Mutating an antibody Fv against a Nif11-like leader peptide

The starting design is an antibody Fv that lies across the helices of its target, a Nif11-like leader peptide family natural product from Polyangium. Every structure and outcome here is a prediction, with no measured affinity behind it.

Target sequence, possibly one domain of the protein: MSKKSVEELIGRALTDVEFRKKLLAAPEATLTAEGYEAGPEVIEAIKSANPDEVNAMAQGLESQMAQRKAAS

Starting design: VH: EVQLLESGGGVVQPGGSLRLSCAASGFNFIYDTENWVRQAPGRGLEWVSAINNDDGSIYYADSVKGRFTISRDNSKNTLYLQMNSLRAEDTAVYYCAKVLVFTIDGEKFRLFDYWGQGTLVTVSS VL: DIVMTQSPLSLPVTPGEPASISCRSSQSLLDSDGNNYLDWYLQKPGQSPQLLIYLASNRFSGVPDRFSGSGSGTDFTLKISRVEAEDVGVYYCMQTLQNTPTFGQGTRLEIK

Computed backbone of the complex, before any changes:
């Protein structure tokens, strides 16, 4: 999986709450159902992820995106 | 919660060697950049070295090139700095830092910027 | 290497008043992607550095909105609209345009 495709997957996981919940709960099934071709290193990173840490990152990114939208 | 813990600092004579370690806990993101940054006593910050984990690129400040070697052990989620031919001007607190920037819809964001507490290296006769 | 020059190097401030810190680079930090590769960090007494602003003007997560960054090319400014006691520390600008980042010399902000 290319760096660009990994960034797109992560961006979706951080901005789409329902996709994130499914991905953390069932990584391989979710990736397959959504049409992602992820290598074993990406799958292991997702499986080892702490959901609270991922949610905190998502909240931080949401705040940054809101700031940019307000400034535009 | 991602935590970084540096170790391996100490007192060493000029010309000596030390190996610093930075153990990371919590989320292990595979495309981050890992850095060493140092701060001499009473002085400012100086970037030392980095490894970019997406393509394996390694960079050094001119002041340390040829004497320091950055590396990592993926199985231990640990970053290293091998320091050889140490000089008095290498005396500093050494921090490790993990940084991630990524792109969403053509715009760059900082996902995280984590720093350890630092480990002191003293090079003196 | 790109040389980063900060002014002032020492900044005594009365609480509640604004503060402004300047950073100048020896080369333009504006890349072809339209971004200025300039970050601002704060190091509070006895602590590790923490990110405030990235790409010249973007506040990092959790940073209060009294902090703002501006500038382009070679001239950059960090502003604190109303200084609080917790803002005490040393402020650094850092260029990340090159693969070998460089810091400014730091601006020590103190309450007078």
């Amino acid at each position: 999986m290319s760096k660009k495709s990994v960034e797109e997957l992560i961006g979706r996981a951080l901005t789409d709450v329902e996709f994130r919940k499914k991905l953390l709960a069932a990584p391989e099934a979710t990736l397959t159902a959504e049409g992602y071709e992820a290598g074993p290193e990406v799958i292991e990173a997702i499986k080892s992820a702490n959901p609270d840490e991922v949610n905190a990152m998502a909240q931080g990114l949401e705040s940054q995106m809101a700031q940019r939208k307000a400034a535009s | 919660e991602v935590q970084l813990l540096e170790s391996g600092g100490g007192v060493v004579q000029p010309g000596g060697s030390l190996r610093l370690s930075c153990a990371a806990s919590g989320f292990n993101f595979i495309y981050d950049t890992e850095n060493w940054v140092r701060q001499a006593p009473g002085r400012g910050l100086e970037w030392v070295s980095a490894i970019n984990n997406d393509d394996g690129s390694i960079y050094y400040a001119d002041s340390v090139k040829g004497r320091f070697t950055i590396s990592r052990d993926n199985s231990k989620n640990t970053l290293y700095l091998q320091m050889n031919s140490l000089r008095a001007e290498d005396t500093a607190v050494y921090y490790c830092a993990k940084v991630l920037v990524f792109t969403i819809d053509g715009e760059k964001f900082r996902l995280f910027d984590y720093w350890g507490q630092g480990t002191l290296v003293t090079v003196s006769s | 290497d790109i040389v980063m020059t900060q002014s002032p190097l020492s900044l005594p401030v009365t609480p509640g008043e604004p503060a402004s810190i300047s950073c100048r680079s020896s080369q333009s930090l504006l890349d072809s992607d339209g971004n200025n590769y300039l970050d601002w960090y704060l190091q509070k007494p006895g602590q590790s550095p923490q990110l405030l602003i990235y790409l010249a003007s973007n506040r990092f997560s959790g940073v209060p909105d009294r902090f703002s960054g501006s500038g382009s090319g070679t001239d950059f400014t960090l502003k604190i609209s109303r200084v609080e006691a917790e803002d005490v520390g040393v402020y650094y600008c850092m260029q990340t345009l090159q693969n070998t980042p460089t810091f400014g010399q730091g601006t020590r902000l103190e309450i007078k």

Numbering is sequential along each chain, and heavy or light marks a binder residue. In CDR-H1, heavy Phe27 rests on target Ala49, Glu53, Val54 and Met57. In CDR-H3, heavy Phe102, Ile104, Phe109 and Leu111 cover a largely apolar surface that includes target Ile10, Gly11, Leu14 and Leu61. The light chain adds hydrogen bonds around target Gln64 and Arg68.

Step 1 makes heavy Phe29Trp/Phe112Ile, where the old rings touch target Ile10 and Met57, respectively. The variant ranks higher and becomes the running best. Heavy Trp29 reaches both target residues, while heavy Ile112 stays on Met57. The larger indole may help by bridging two helices, though neither mutation is tested alone.

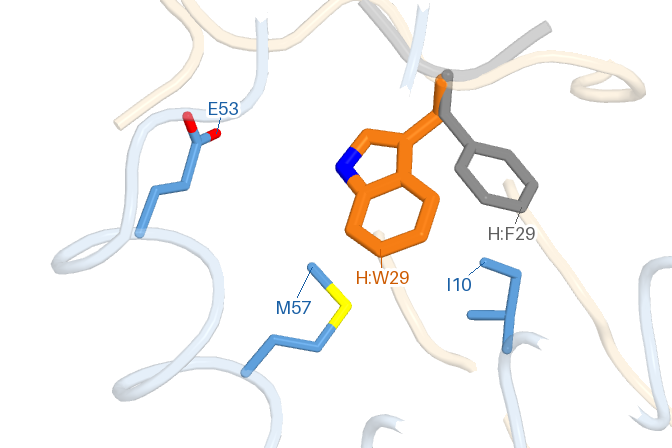
Heavy Phe29Trp, with the old side chain gray, the new one orange, and target Ile10, Glu53 and Met57 blue. These views use one predicted model apiece and draw its polar contacts as dashes; only those that persist from model to model count as bonds in the text.

Step 2 combines heavy Phe27Glu/Tyr31Phe with light Ser61Asn. Heavy Phe27 lies on target Ala45 and Ala49, heavy Tyr31 meets target Met1, Lys3 and Val6, and light Ser61 hydrogen-bonds to target Gly60 and Gln64. This comes out behind in the prediction. Heavy Glu27 sits near the like-charged target Glu53, and heavy Phe31 has no stable partner. Repulsion and lost contacts probably both contribute.

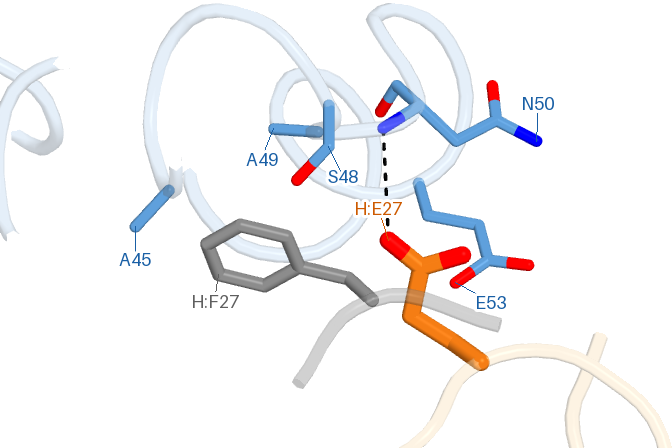
Heavy Phe27Glu beside target Ala49, Asn50 and Glu53.

Step 3 tries heavy Phe27His/Asn28Trp/Phe102Ser. Heavy Phe27 covers the target's Ala45 and Ala49, heavy Asn28 grazes Ala45, and heavy Phe102 contacts target Glu7 and Ile10. The design ranks far lower. The tryptophan finds target Leu23, Ile46, Ala49 and Val54, but the histidine and serine hardly engage. The new packing apparently cannot make up for what is lost.

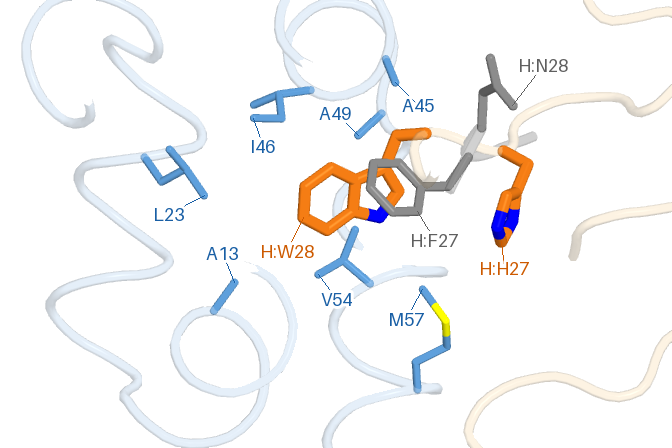
Heavy Phe27His/Asn28Trp near target Leu23, Ile46 and Ala49, with the old binder overlaid on the new pose.

Step 4 makes heavy Phe102Val/Leu111Tyr and light Asn58Gln. The phenylalanine touches target Glu7 and Ile10, the leucine target Leu14 and Leu61, and the asparagine hydrogen-bonds to target Arg68. The prediction puts this far behind. No reliable pose emerges, so contacts cannot explain the result.

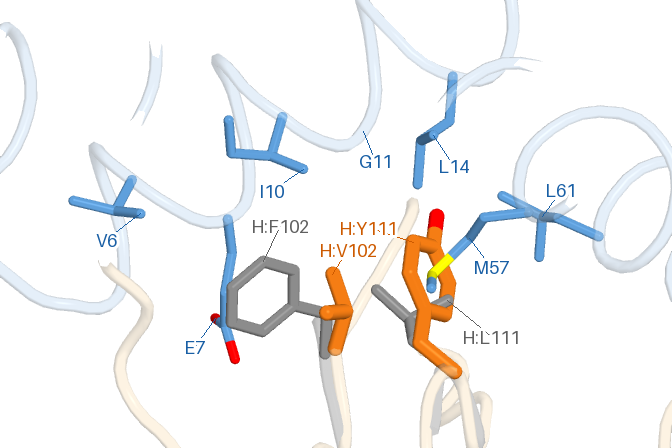
Heavy Phe102Val/Leu111Tyr overlaid on the earlier pose, near target Ile10, Leu14 and Leu61.

Step 5 is heavy Phe27Tyr/Ile104Arg, changing the ring on target Ala45 and Ala49 and the isoleucine on target Gly11, Leu61 and Met65. It ranks far lower. Heavy Tyr27 still reaches target Ala49, while heavy Arg104 trades the packing for a hydrogen bond to target Thr15. A charged side chain likely suits that apolar patch poorly.

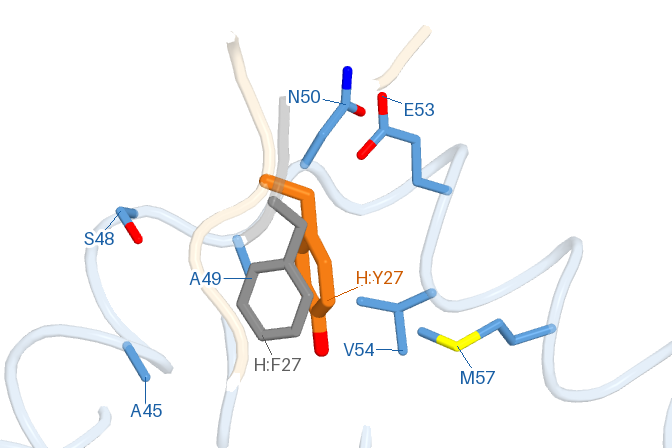
Heavy Phe27Tyr beside target Ala45, Ala49 and Glu53.

Step 6 introduces heavy Tyr31Phe/Asp54Tyr. The old tyrosine hydrogen-bonds to the backbone of target Met1, and the aspartate forms a salt bridge with target Lys3. The pair comes out behind. In a shifted pose, heavy Phe31 contacts target Val6, Ile10, Val42 and Ala45, and heavy Tyr54 lies on target Lys3 and Val6. The added packing may not offset the polar links and other contacts given up.

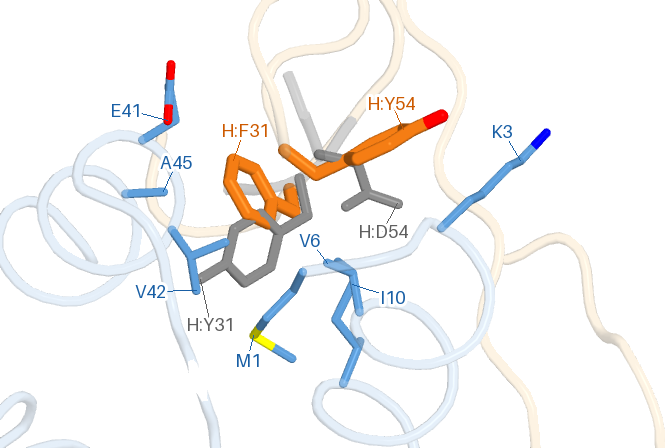
Heavy Tyr31Phe/Asp54Tyr near target Lys3, Val6 and Val42, with the old binder overlaid on the new pose.

Step 7 makes heavy Phe102Ile/Thr103Ile. The ring rests on target Glu7 and Ile10, and the threonine's backbone hydrogen-bonds to that glutamate. This comes out ahead, and both mutations carry forward. Heavy Ile102 fits against target Ile10, Gly11 and Leu61, while heavy Ile103 lies along target Glu7 and Glu8, bonding backbone to backbone with Glu7. Glycine leaves a hollow on a helix, which a branched aliphatic side chain may fill well.

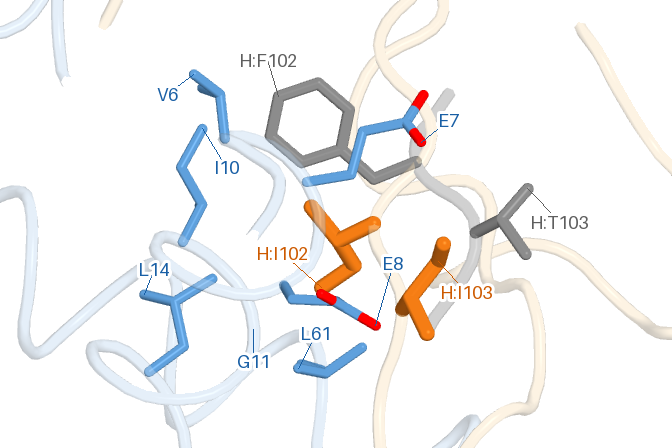
Heavy Phe102Ile/Thr103Ile against target Glu7, Glu8, Ile10, Gly11 and Leu61.

Step 8 tries heavy Asp32Phe/Ile102Phe/Lys108Arg. The aspartate is close to target Glu7, the isoleucine occupies the patch around target Gly11, and the lysine's backbone bonds to target Arg68. The result ranks far lower. Heavy Arg108 gains a salt bridge to target Glu7 and heavy Phe102 still packs, but heavy Phe32 finds no partner and heavy Leu111 loses target Leu14. The restored ring may crowd its neighbour, though the contacts hardly explain so large a drop.

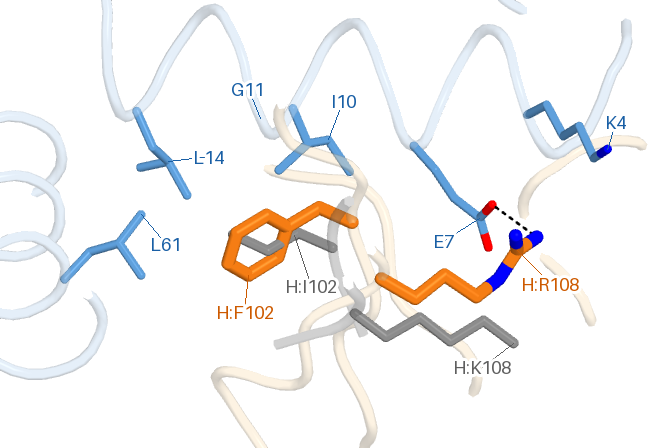
Heavy Ile102Phe/Lys108Arg near target Glu7, Ile10 and Leu14.

Step 9 is heavy Phe27Gln/Glu107Tyr, replacing a ring on target Ala49 and a salt bridge to target Arg68. It ranks about level, and the running best stays. Heavy Gln27 keeps that packing and bonds to the backbone of target Asn50, while heavy Tyr107 only brushes target Arg68. Gains and losses may cancel.

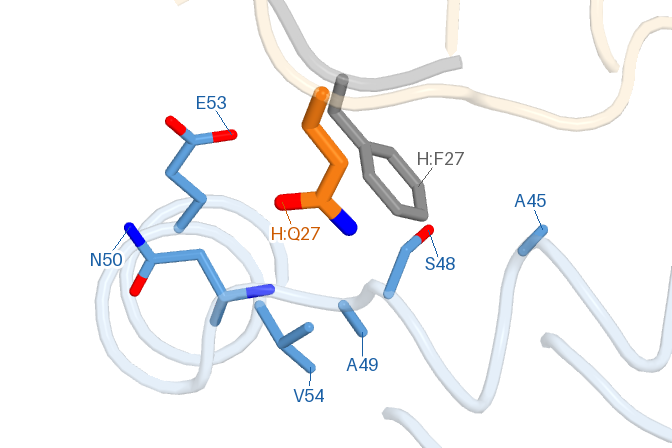
Heavy Phe27Gln beside target Ala49, Asn50 and Glu53.

Step 10 makes heavy Ile30Leu/Lys108Asp/Phe109Asn. The isoleucine touches target Glu41, Val42 and Ala45, the lysine's backbone bonds to target Arg68, and the ring spans target Leu61, Gln64, Met65 and Arg68. The variant falls far behind. Heavy Leu30 retains most of its packing, but heavy Asp108 disengages and heavy Asn109 scarcely reaches target Arg68. Light-chain contacts also go, suggesting that this edge of the interface loosens.

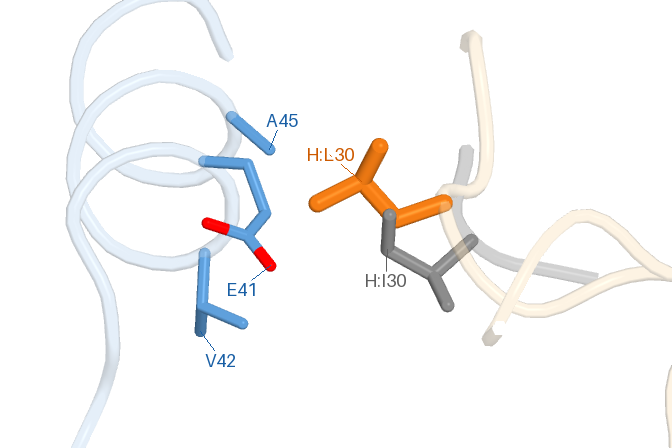
Heavy Ile30Leu beside target Glu41, Val42 and Ala45.

Step 11 introduces heavy Phe27Met/Ile104Pro. The ring touches target Ala49, and the isoleucine target Gly11, Thr15, Leu61 and Met65. This ranks lower. Heavy Met27 packs against target Ala49, Glu53 and Val54, but heavy Pro104 makes no lasting contact and heavy Ile103 loses its backbone bond. Proline's constrained backbone probably distorts the loop.

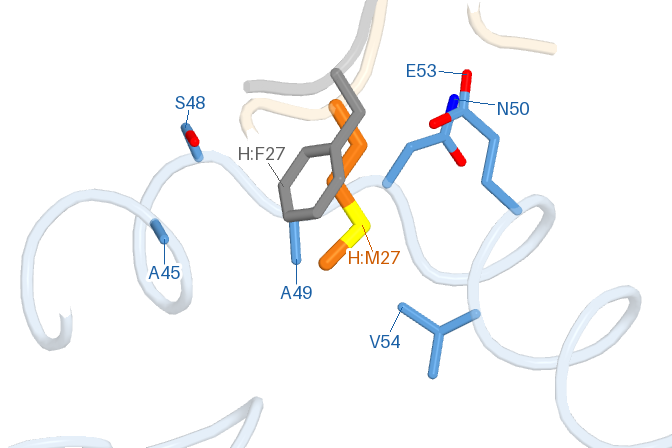
Heavy Phe27Met beside target Ala49, Glu53 and Val54.

Step 12 combines heavy Ile104Met/Tyr114His with light Asn58Val. The isoleucine sits among target Thr15, Leu61 and Met65, the tyrosine grazes target Met57, and the asparagine bonds to target Arg68. It comes out far behind, with no dependable pose to inspect. Valine cannot make asparagine's side-chain hydrogen bond, but the cause remains open.

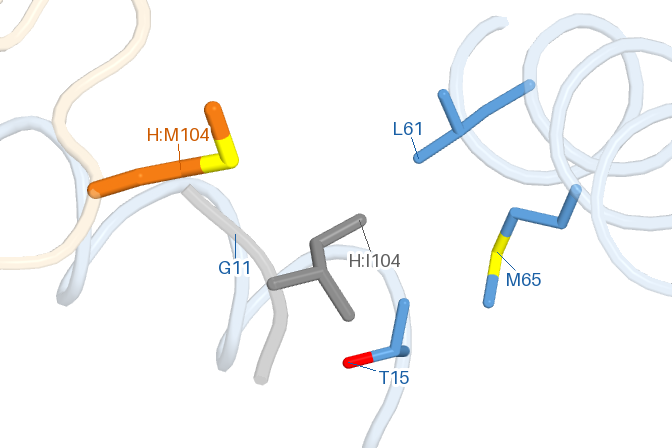
Heavy Ile104Met overlaid on the earlier pose, near target Gly11, Thr15, Leu61 and Met65.

Step 13 tries heavy Trp29Ile/Asp32Arg/Ile103Asn. The tryptophan bridges target Ile10 and Met57, the aspartate is near target Glu7, and the isoleucine lies on target Glu7 and Glu8. The design ranks far lower and cannot be placed with confidence. Shrinking or removing hydrophobic side chains may outweigh any attraction the arginine offers.

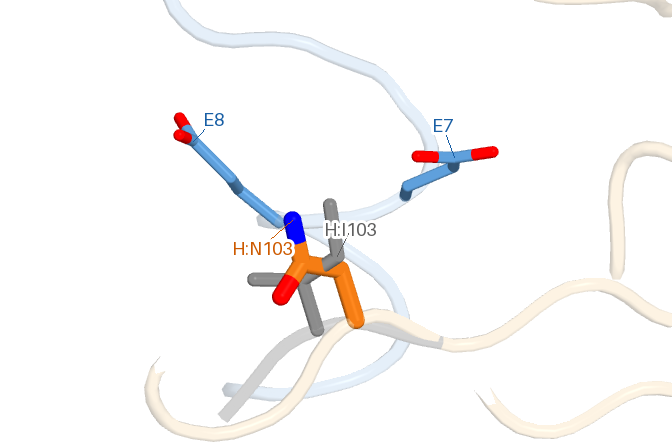
Heavy Ile103Asn with target Glu7 and Glu8.

Step 14 makes heavy Asp54Tyr/Lys108Arg/Phe109Gln. The aspartate now has no stable contact, the lysine's backbone bonds to target Arg68, and the ring covers target Leu61, Gln64, Met65 and Arg68. The variant ranks higher and becomes the running best. The pose shifts: heavy Tyr54 rests on target Lys3 and Val6, heavy Arg108 pairs with target Glu7, and heavy Gln109 hydrogen-bonds to target Arg68. The first two mutations also appear in losing variants, so context seems to matter. Unlike in step 6, the tyrosine displaces no salt bridge.

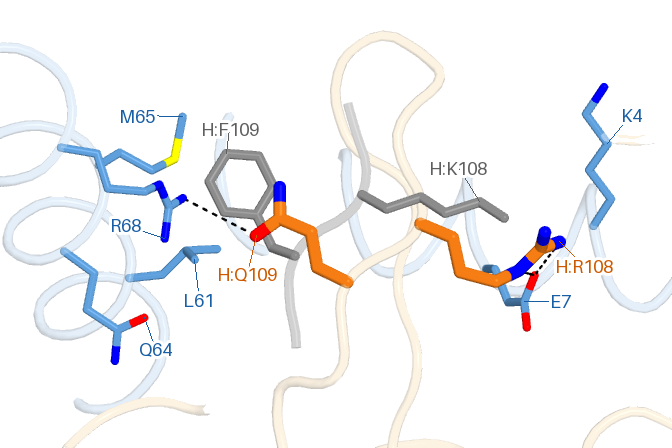
Heavy Lys108Arg/Phe109Gln near target Glu7, Gln64 and Arg68.

Step 15 is heavy Tyr31Glu/Asp55Lys, at residues that only skim target Ile10 and Glu41, respectively. The prediction places it behind. Neither new side chain engages, and heavy Ile102 loses target Leu14. The new charges may act indirectly, by nudging nearby loops.

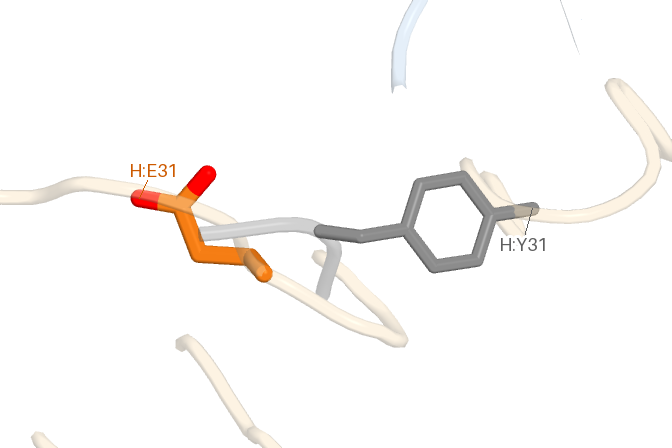
Heavy Tyr31Glu, with the old binder overlaid on the new pose and no target residue close enough to draw.

Step 16 introduces heavy Asn28Thr/Ile58Thr. The asparagine's backbone bonds to target Glu53, while the isoleucine has no regular target partner. The ranking is essentially unchanged, and neither mutation is kept. Heavy Thr28 adds hydrogen bonds to target Asn50 and Glu53, but heavy Gln109 and Ile112 lose contacts, perhaps balancing the gain.

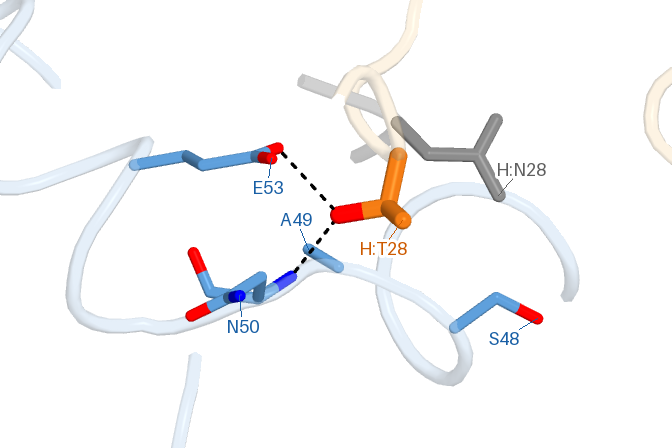
Heavy Asn28Thr beside target Asn50 and Glu53.

Step 17 pairs heavy Ile104Val with light Thr100Leu. The isoleucine contacts target Thr15, Leu61 and Met65, and the threonine is off the interface. This comes out about even, leaving the running best in place. Heavy Val104 touches target Gly11, Thr15 and Met65, while light Leu100 stays unengaged. A smaller beta-branched residue appears to serve similarly.

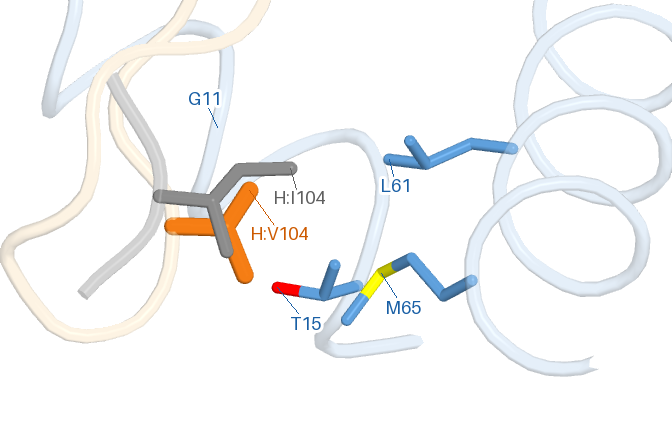
Heavy Ile104Val among target Gly11, Thr15, Leu61 and Met65.

Step 18 makes heavy Leu100Gln/Leu111Met. The first leucine grazes target Met57, and the second rests on target Met57 and Leu61. The pair ranks far lower. Heavy Gln100 skims target Ile10, and heavy Met111 contacts target Met57 and Leu14, the latter lost by heavy Ile102. These modest changes do not explain the drop, though the leucines may support the loop's shape.

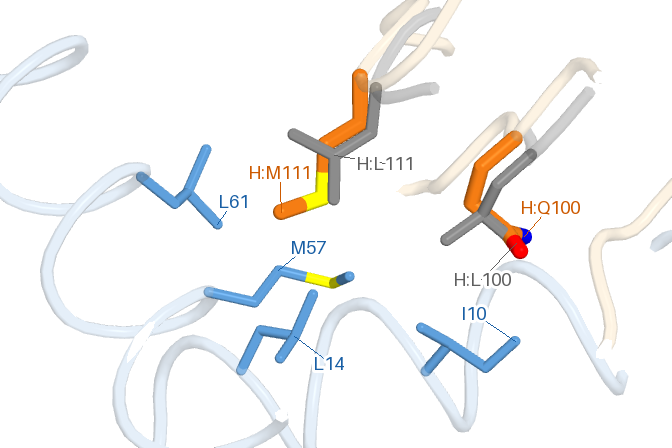
Heavy Leu100Gln/Leu111Met near target Ile10, Leu14, Met57 and Leu61.

The overall best is the step 14 design, carrying heavy Phe29Trp/Asp54Tyr/Phe102Ile/Thr103Ile/Lys108Arg/Phe109Gln/Phe112Ile. It ranks far higher than the start, with a confidently predicted interface.

Final design: VH: EVQLLESGGGVVQPGGSLRLSCAASGFNWIYDTENWVRQAPGRGLEWVSAINNYDGSIYYADSVKGRFTISRDNSKNTLYLQMNSLRAEDTAVYYCAKVLVIIIDGERQRLIDYWGQGTLVTVSS VL: DIVMTQSPLSLPVTPGEPASISCRSSQSLLDSDGNNYLDWYLQKPGQSPQLLIYLASNRFSGVPDRFSGSGSGTDFTLKISRVEAEDVGVYYCMQTLQNTPTFGQGTRLEIK

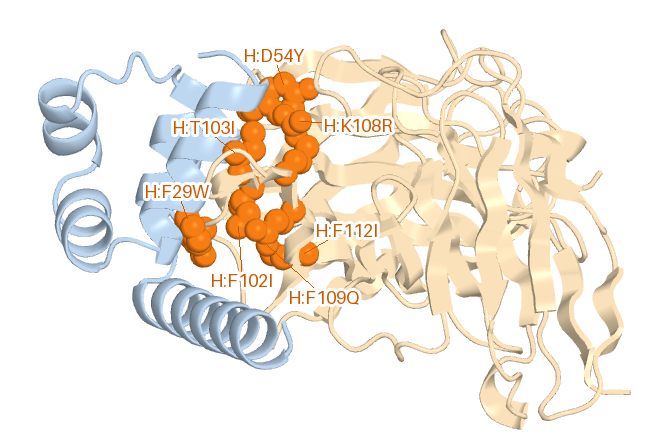
The final complex, with the target pale blue, the binder pale orange and the side chains that differ from the start as orange spheres.

The predictions favor a hydrophobic centre on this target: heavy Trp29 against target Leu14, Val54 and Met57, heavy Ile102 over target Ile10 and Gly11, and heavy Ile103 along target Glu7 and Glu8. Isoleucine or valine suits heavy position 104, by target Thr15 and Met65, while heavy Leu111 and Ile112 cover target Met57. Around the rim, they favor heavy Tyr54 on target Lys3 and Val6, heavy Arg108 paired with target Glu7, heavy Gln109 bonded to target Arg68, and CDR-H1 backbone bonds to target Glu53.

Because mutations come in groups, the cautions are inferences. Designs fare worse with arginine or proline at heavy 104, small polar residues at heavy 102 or 103, acidic residues at heavy 27, 31 or 108, or replacements for heavy Leu100 and Leu111.